Nanobody design against a DUF1488 domain-containing protein

An arginine stands out on the strands of this target, a DUF1488 domain-containing protein from Betaproteobacteria. Around it lie an aspartate, a histidine and a patch of mostly small nonpolar residues, bordered by loops. The binder is a 125-residue nanobody (VHH). All structures and binding outcomes here are computed predictions, with no affinity measurements behind them.

Target sequence: MTIAFPSVEAWDANRGVVAFPADDNGKRVHCAISWEALQDNFDGNDVAPLDCFRANRGAIEAKAESFIRHGRSEPDGSILIRSQDGP

Starting nanobody: QVQLVESGGGVVQPGRSLRLSCAASGSIPLPENMGWYRQAPGKQRELVASIDTFEDTINYADSVKGRFTISRDNSKNTMYLQMNSLKPEDTAVYYCYATEFLGGSYFGGRSEVYWGQGTQVTVSS

Predicted complex (target, then binder):
Amino acid sequence: MTIAFPSVEAWDANRGVVAFPADDNGKRVHCAISWEALQDNFDGNDVAPLDCFRANRGAIEAKAESFIRHGRSEPDGSILIRSQDGP
Amino acid sequence: QVQLVESGGGVVQPGRSLRLSCAASGSIPLPENMGWYRQAPGKQRELVASIDTFEDTINYADSVKGRFTISRDNSKNTMYLQMNSLKPEDTAVYYCYATEFLGGSYFGGRSEVYWGQGTQVTVSS
Repeated sequence: MTIAFPSVEAWDANRGVVAFPADDNGKRVHCAISWEALQDNFDGNDVAPLDCFRANRGAIEAKAESFIRHGRSEPDGSILIRSQDGP
Repeated sequence: QVQLVESGGGVVQPGRSLRLSCAASGSIPLPENMGWYRQAPGKQRELVASIDTFEDTINYADSVKGRFTISRDNSKNTMYLQMNSLKPEDTAVYYCYATEFLGGSYFGGRSEVYWGQGTQVTVSS
């Protein structure tokens, strides 16, 4: 079981998330972390969302990987990390 | 709204080459996947070649491997399909497409997929 994260991220202002891709055994999974989660759990105050994501990429990708492995996806199959999901 | 425009189709003899172009009318923000489909009369549309723009992974249909090459020039918002050693079975309308990563397929939205109008390729002796 191979989960990989391309080095791609984008701020989605309409949804208030940093979006990033994962590949779960070659199948694309769309992941995101909310701005609130970046602020609450990743010291994102006074930091642009993308800069916060980049500074914490390892931890954020590890959490997304855990969600993928445990089937904790949204109804559309995507992964969303929220404030209540912790650091 | 971004539009894709194909060019380069035509009528050629077997064994000859054609190069298709797909030009975008503007920038597609953060394209995720792009490529070419084709549809022959009476058949379902089939994938010919695709690029995963995040990993630069290229996939080809088995029927075109070794003969067709997909490429792109990001500075010109243009994608190409070089078609060598053409066979009568390659006769079809060729469509380019592109998808947008921030399309709405997650969080309840629809994916943004852009299609060209198609260009006819006819290979006959």

Numbering runs sequentially along each chain and follows no antibody scheme. Each round edits the best design so far, called the reference, and is compared with it. Edited residues always belong to the binder.

Round 1 makes the edit F101→K in CDR3, where the phenylalanine rests against the target's A19, F20, P21 and H30. The variant is expected to be a much weaker binder. The model cannot place it reliably, probably because a charged amine is costly to bury on this largely nonpolar patch.

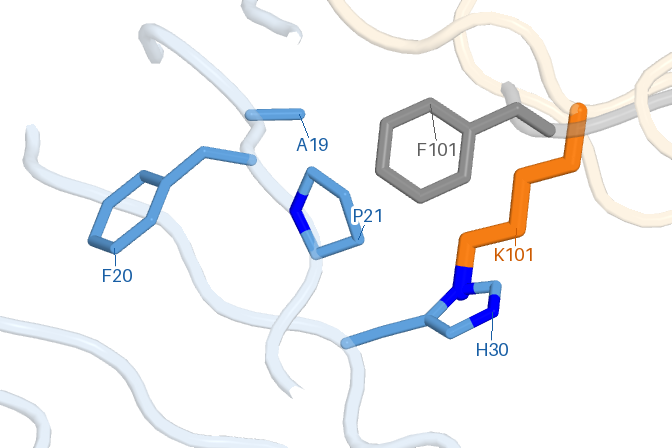
F101→K laid onto the earlier pose near A19, F20, P21 and H30, with the old side chain gray, the new one orange and target residues blue. Here and below, any dashes link polar atoms that lie close in one sampled model; a bond that most other predictions lack is treated as absent in the text.

Round 2 pairs F54→H in CDR2 with F107→R in CDR3. F54 covers the target's P6, V8 and P21, while F107 lies against its R15, A32 and L80 and makes a backbone hydrogen bond to its D76. The calculation strongly disfavors the pair, and no dependable pose emerges. Both edits make a hydrophobic contact more polar, so either could be responsible.

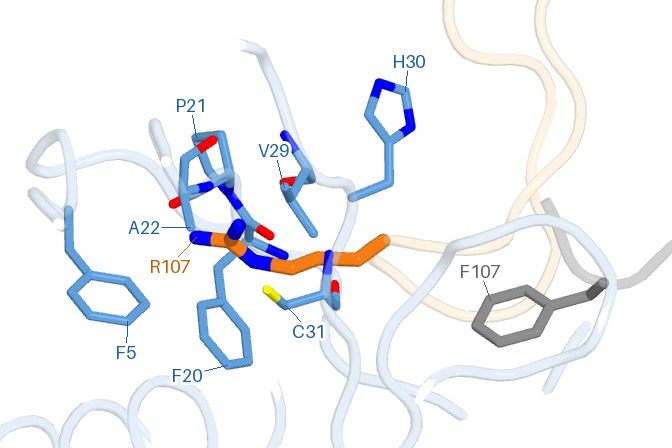
F107→R laid onto the earlier pose, with target residues including F20, P21 and H30.

Round 3 combines D52→K in CDR2 with Y106→R in CDR3. D52 forms a salt bridge with the target's R28, though it also sits near the like-charged D23, and Y106 touches the target's H30 and S78. By the model, this variant is far less likely to bind. Its position is uncertain. A lysine facing R28 would turn attraction into repulsion, but the second edit may also contribute.

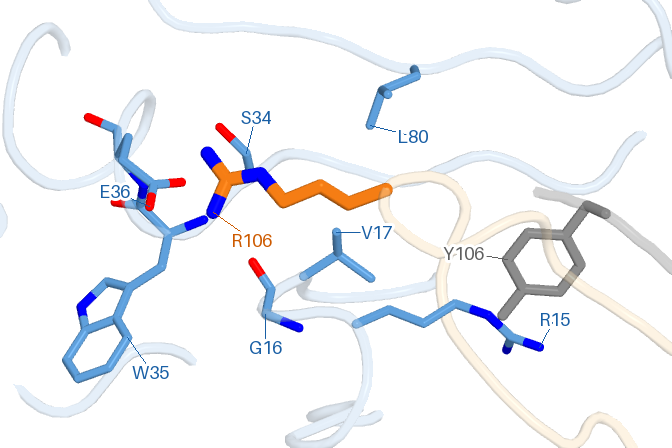
Y106→R laid onto the earlier pose near the target's R15, V17 and E36.

In round 4, L30→F alters a CDR1 leucine that touches the target's V8, and F101→Q replaces the ring on the A19–P21 patch. Together they are expected to reduce affinity sharply. No trustworthy complex results. Polar glutamine seems a poor match for that patch, and the effect of a bulkier residue 30 cannot be separated from it.

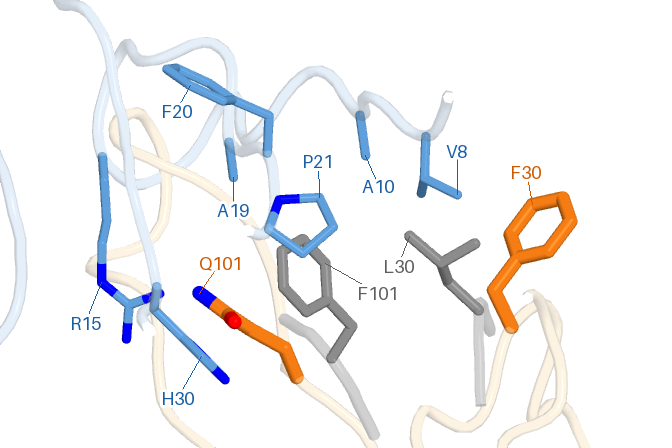
F101→Q and L30→F laid onto the earlier pose near the target's V8, A19, P21 and H30.

Round 5 introduces Y106→V and F107→L, replacing the rings that meet the target's H30 and S78, and its R15, A32 and L80, respectively. The variant underperforms in silico, and its binding mode is unresolved. Both new side chains are hydrophobic, which suggests that size or flatness matters at one or both positions.

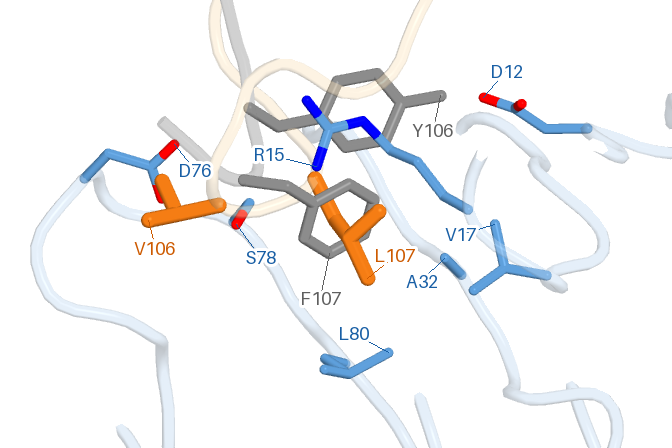
F107→L and Y106→V near the target's R15, A32, S78 and L80.

Round 6 tests E55→K in CDR2. The glutamate touches the target's P6 and lies close to its negatively charged D23. This edit is expected to enhance affinity greatly, and the variant becomes the reference. K55 forms a salt bridge with D23, and replacing repulsion with attraction apparently outweighs its proximity to the positive R28. CDR3 also resettles: the F107 and G109 backbones bond to the target's R15 and D76, respectively, and S111 bonds to H30, while the binder's E32 and Y106 lose contacts with that histidine.

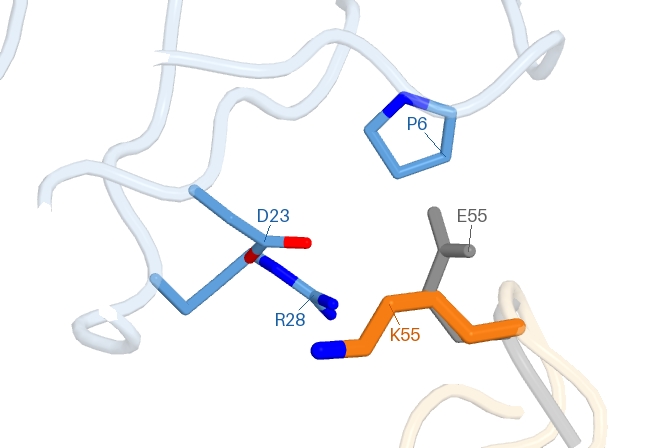
E55→K with the target's P6, D23 and R28.

Round 7 applies R110→G to a CDR3 arginine that only grazes the target's H30. The result is expected to be a weaker binder. The pose shifts, and although the G110 backbone bonds to the target's R15, the binder's F54 leaves P6 and its L102 leaves A10. Glycine may loosen the loop enough to disturb packing elsewhere.

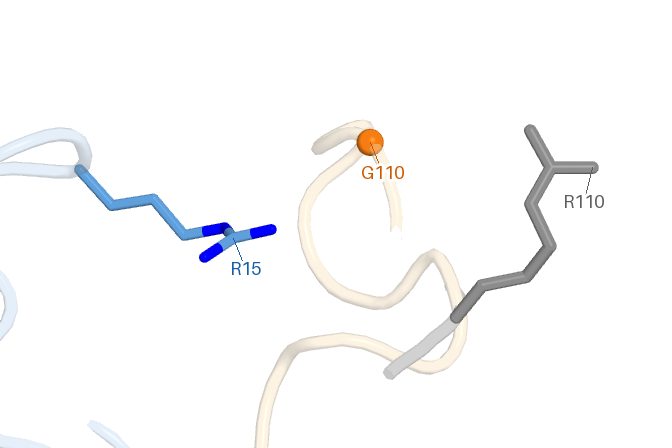
R110→G beside the target's R15, with the old binder laid onto the new pose.

Round 8 joins L102→F and F107→I in CDR3. L102 sits against the target's A10 and D12, and F107 now leans on D76 while bonding to R15 through its backbone. The calculation disfavors this combination. F102 extends its reach to A19, but I107 only brushes R15 and E74, and the bond from the binder's S111 to H30 disappears. Poorer contact at 107 may outweigh the added packing, though neither edit is tested alone.

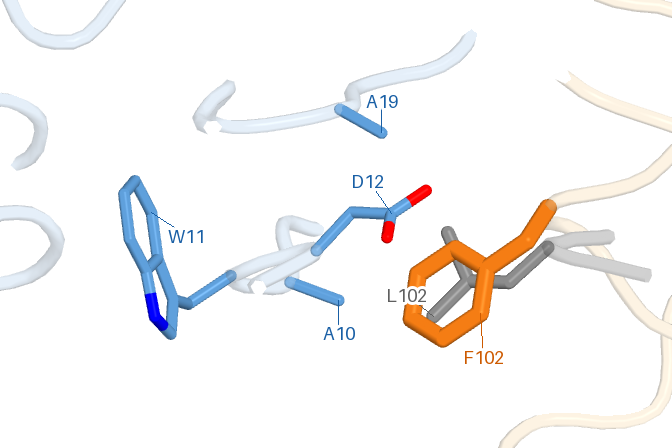
L102→F beside the target's A10, W11, D12 and A19.

Round 9 makes the edit F54→E, at the ring covering the target's P6, V8 and P21. Binding becomes much less likely, by the model, which finds no convincing arrangement. Even with R28 nearby, a carboxylate seems unable to substitute for hydrophobic contact with two prolines and a valine.

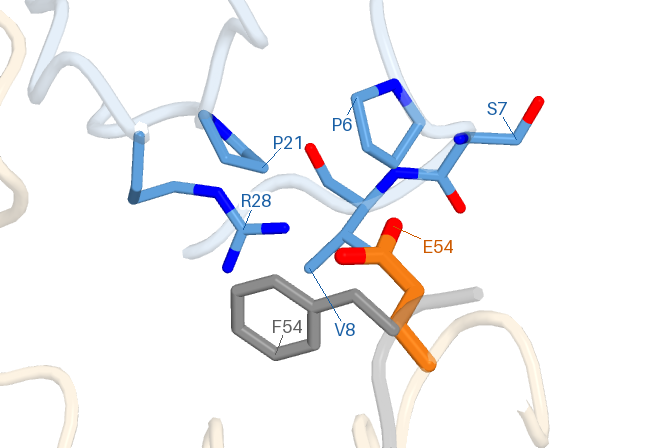
F54→E laid onto the earlier pose near the target's P6, V8, P21 and R28.

Round 10 shortens a CDR3 side chain with E100→D, at a position with no persistent target contact. The variant outperforms the reference in silico and takes its place. D100 also stays clear of the target, but the binder's G109 gains a backbone hydrogen bond to H30. An indirect effect on loop shape is possible, although the local contacts offer no explanation.

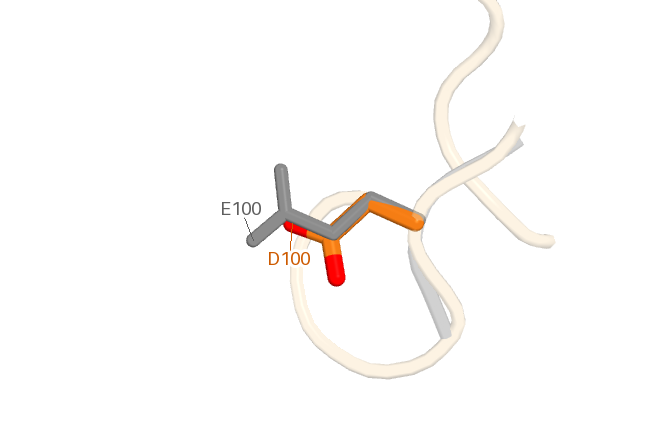
E100→D, with no target residue close enough to be drawn.

In round 11, D52→Q changes the aspartate paired with the target's R28. The edit is expected to reduce affinity severely, and the complex is no longer well defined. Glutamine can form hydrogen bonds, but it is longer and neutral, so the charge or the short reach of aspartate appears important.

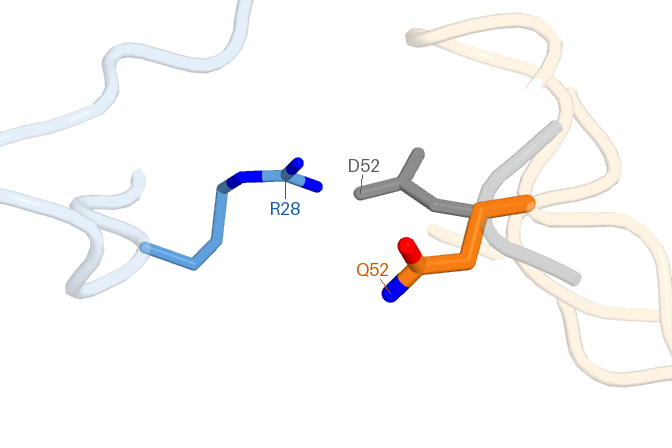
D52→Q beside the target's R28.

Round 12 tries D52→M at the same salt bridge. This variant is expected to be a far weaker binder, with no reliable pose. Methionine offers R28 no countercharge and presumably leaves its guanidinium group poorly satisfied.

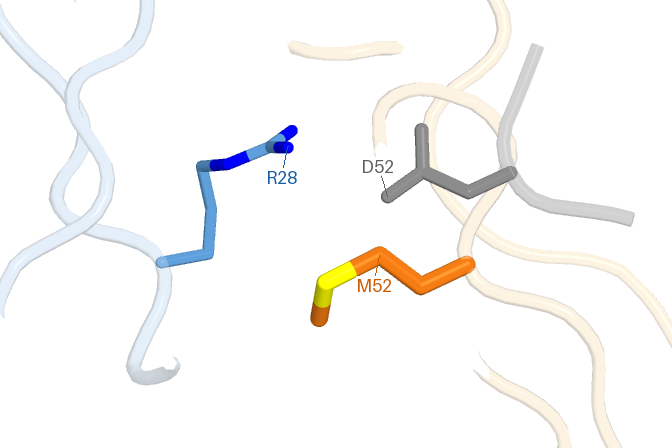
D52→M beside the target's R28.

Round 13 couples D52→Y with F101→S. Both original residues touch the target's R28, D52 by its salt bridge and F101 alongside its contacts with A19, F20, P21 and H30. The pair is heavily disfavored by the calculation and cannot be positioned with confidence. Losing the charge or losing the ring could each account for this.

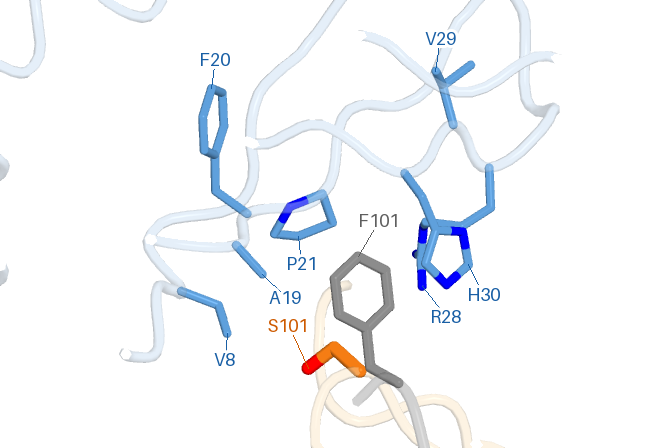
F101→S laid onto the earlier pose near the target's A19, P21, R28 and H30.

Round 14 brings together K55→R and L102→N. The lysine pairs with the target's D23, and the leucine rests on its A10. The variant underperforms badly in silico, and its placement is doubtful. Arginine keeps the charge but may fit poorly so near R28, while asparagine gives up a nonpolar contact. Their shares of the loss are unknown.

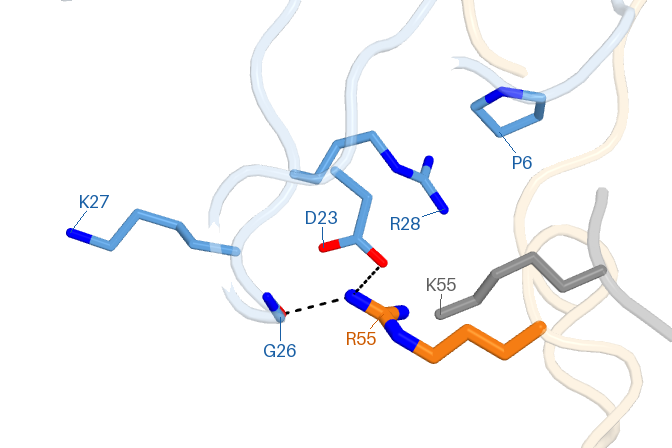
K55→R near the target's P6, D23, K27 and R28.

Round 15 returns to the partner of the target's R28 with D52→S. By the model, the variant is much less likely to bind, and again no pose is convincing. Since small, large, polar and nonpolar neutral replacements all fare poorly, the negative charge is the likeliest requirement.

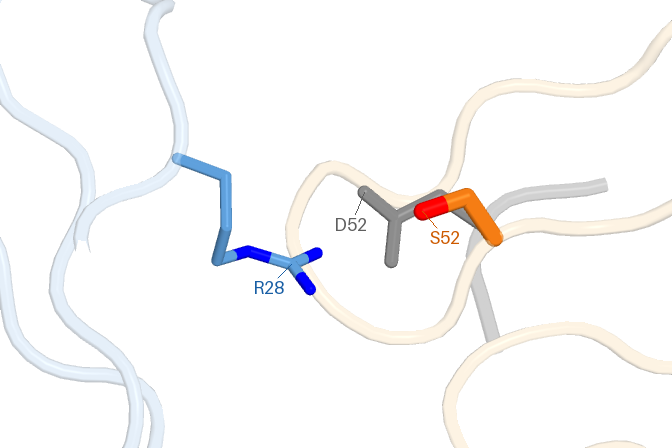
D52→S beside the target's R28.

Round 16 tests F101→M, replacing the ring that spans the target's A19, F20, P21, R28 and H30. A large drop in affinity is expected. Methionine still reaches most of this patch but misses R28, and the binder's G109 and S111 lose their hydrogen bonds to H30. New contacts elsewhere, including one from E32 to H30, evidently do not compensate. Hydrophobicity alone seems insufficient, and a rigid, flat ring probably fills the site better.

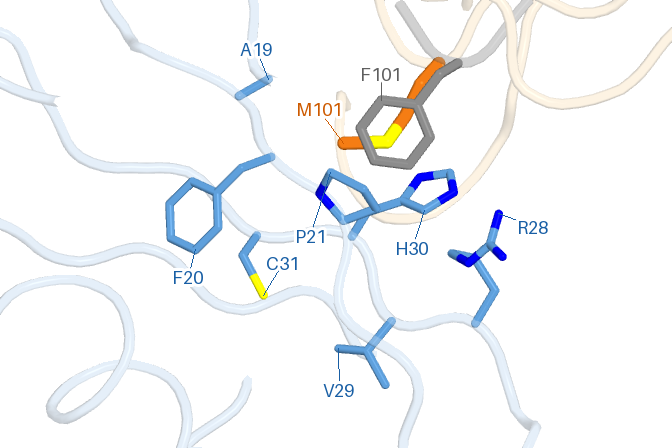
F101→M among the target's A19, F20, P21, R28 and H30.

Round 17 makes the edit F54→L, where the ring now touches the target's P6, V8, P21 and R28. The calculation disfavors it, though less severely than it does glutamate. Leucine retains V8 and P21 but not P6 or R28, and the binder's L30 slips off V8. It appears to have suitable chemistry but too little surface.

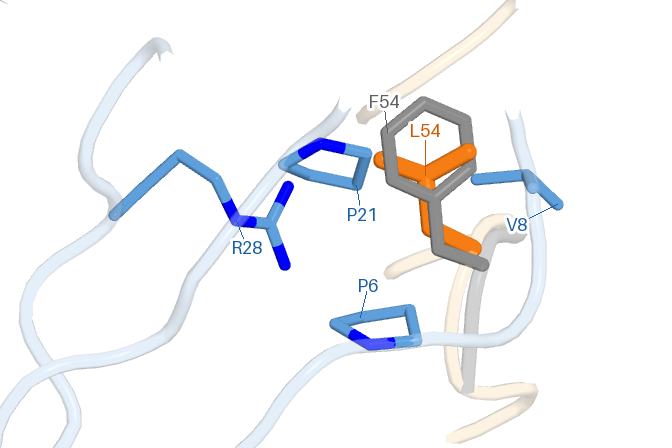
F54→L with the target's P6, V8, P21 and R28.

Round 18 exchanges neighboring aromatics through Y106→F and F107→Y. Neither holds a persistent target contact in the current reference. The variant is expected to be a stronger binder and becomes the new reference. F106 lightly touches the target's R15 and the Y107 backbone bonds to it, while the binder's G109 loses its bond to H30. Keeping both rings while moving the hydroxyl may help seat the loop, but neither edit can be credited alone.

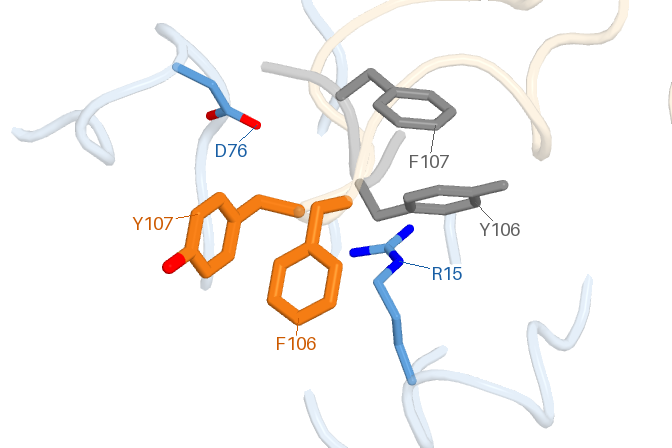
F107→Y and Y106→F near the target's R15 and D76, with the old binder laid onto the new pose.

Round 19 combines T99→I and R110→G in CDR3. T99 has no lasting target contact, and R110 just reaches the target's H30. This variant falls far short of the reference in silico. I99 remains out of contact, G110 grazes H30, and Y107 gains packing against the target's P75 and D76, while the binder's L30 loses V8. These small changes hardly explain the size of the loss, although altered loop shape would be consistent with round 7.

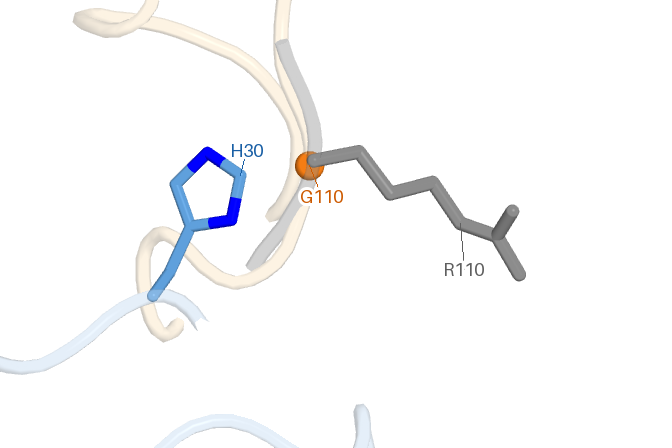
R110→G beside the target's H30.

The best design overall is that of round 18, carrying E55→K, E100→D, Y106→F and F107→Y. It is expected to be a much stronger binder than the starting nanobody, and its interface is modelled with confidence.

Final nanobody: QVQLVESGGGVVQPGRSLRLSCAASGSIPLPENMGWYRQAPGKQRELVASIDTFKDTINYADSVKGRFTISRDNSKNTMYLQMNSLKPEDTAVYYCYATDFLGGSFYGGRSEVYWGQGTQVTVSS

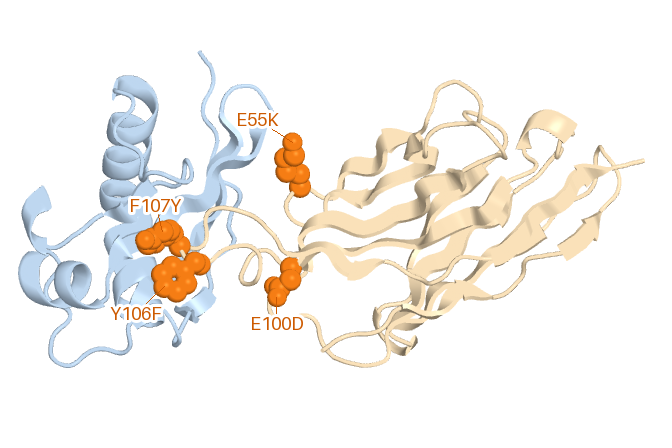
The final complex, with the target pale blue, the binder pale orange and side chains that differ from the start as orange spheres.

Against this target, the predictions favor complementary charges beside aromatic packing. The target's R28 calls for a negative partner at binder position 52, supported by the binder's E32, while its D23 is well served by lysine at 55. Phenylalanine is preferred at 101, over the target's A19, F20, P21 and H30, and at 54, over its P6, V8 and P21. Both rings also flank R28. Leucines at 30 and 102 cover the target's V8 and A10, although their replacements are tested only in combination.

In the rest of CDR3, the predictions favor aspartate at 100 and the aromatic pair F106 and Y107, in a loop that hydrogen bonds to the target's R15, H30 and D76. They argue against a neutral or positive residue at 52, an acid at 55, polar or aliphatic substitutes for the rings at 54 and 101, and glycine at 110, even though the arginine there scarcely meets the target.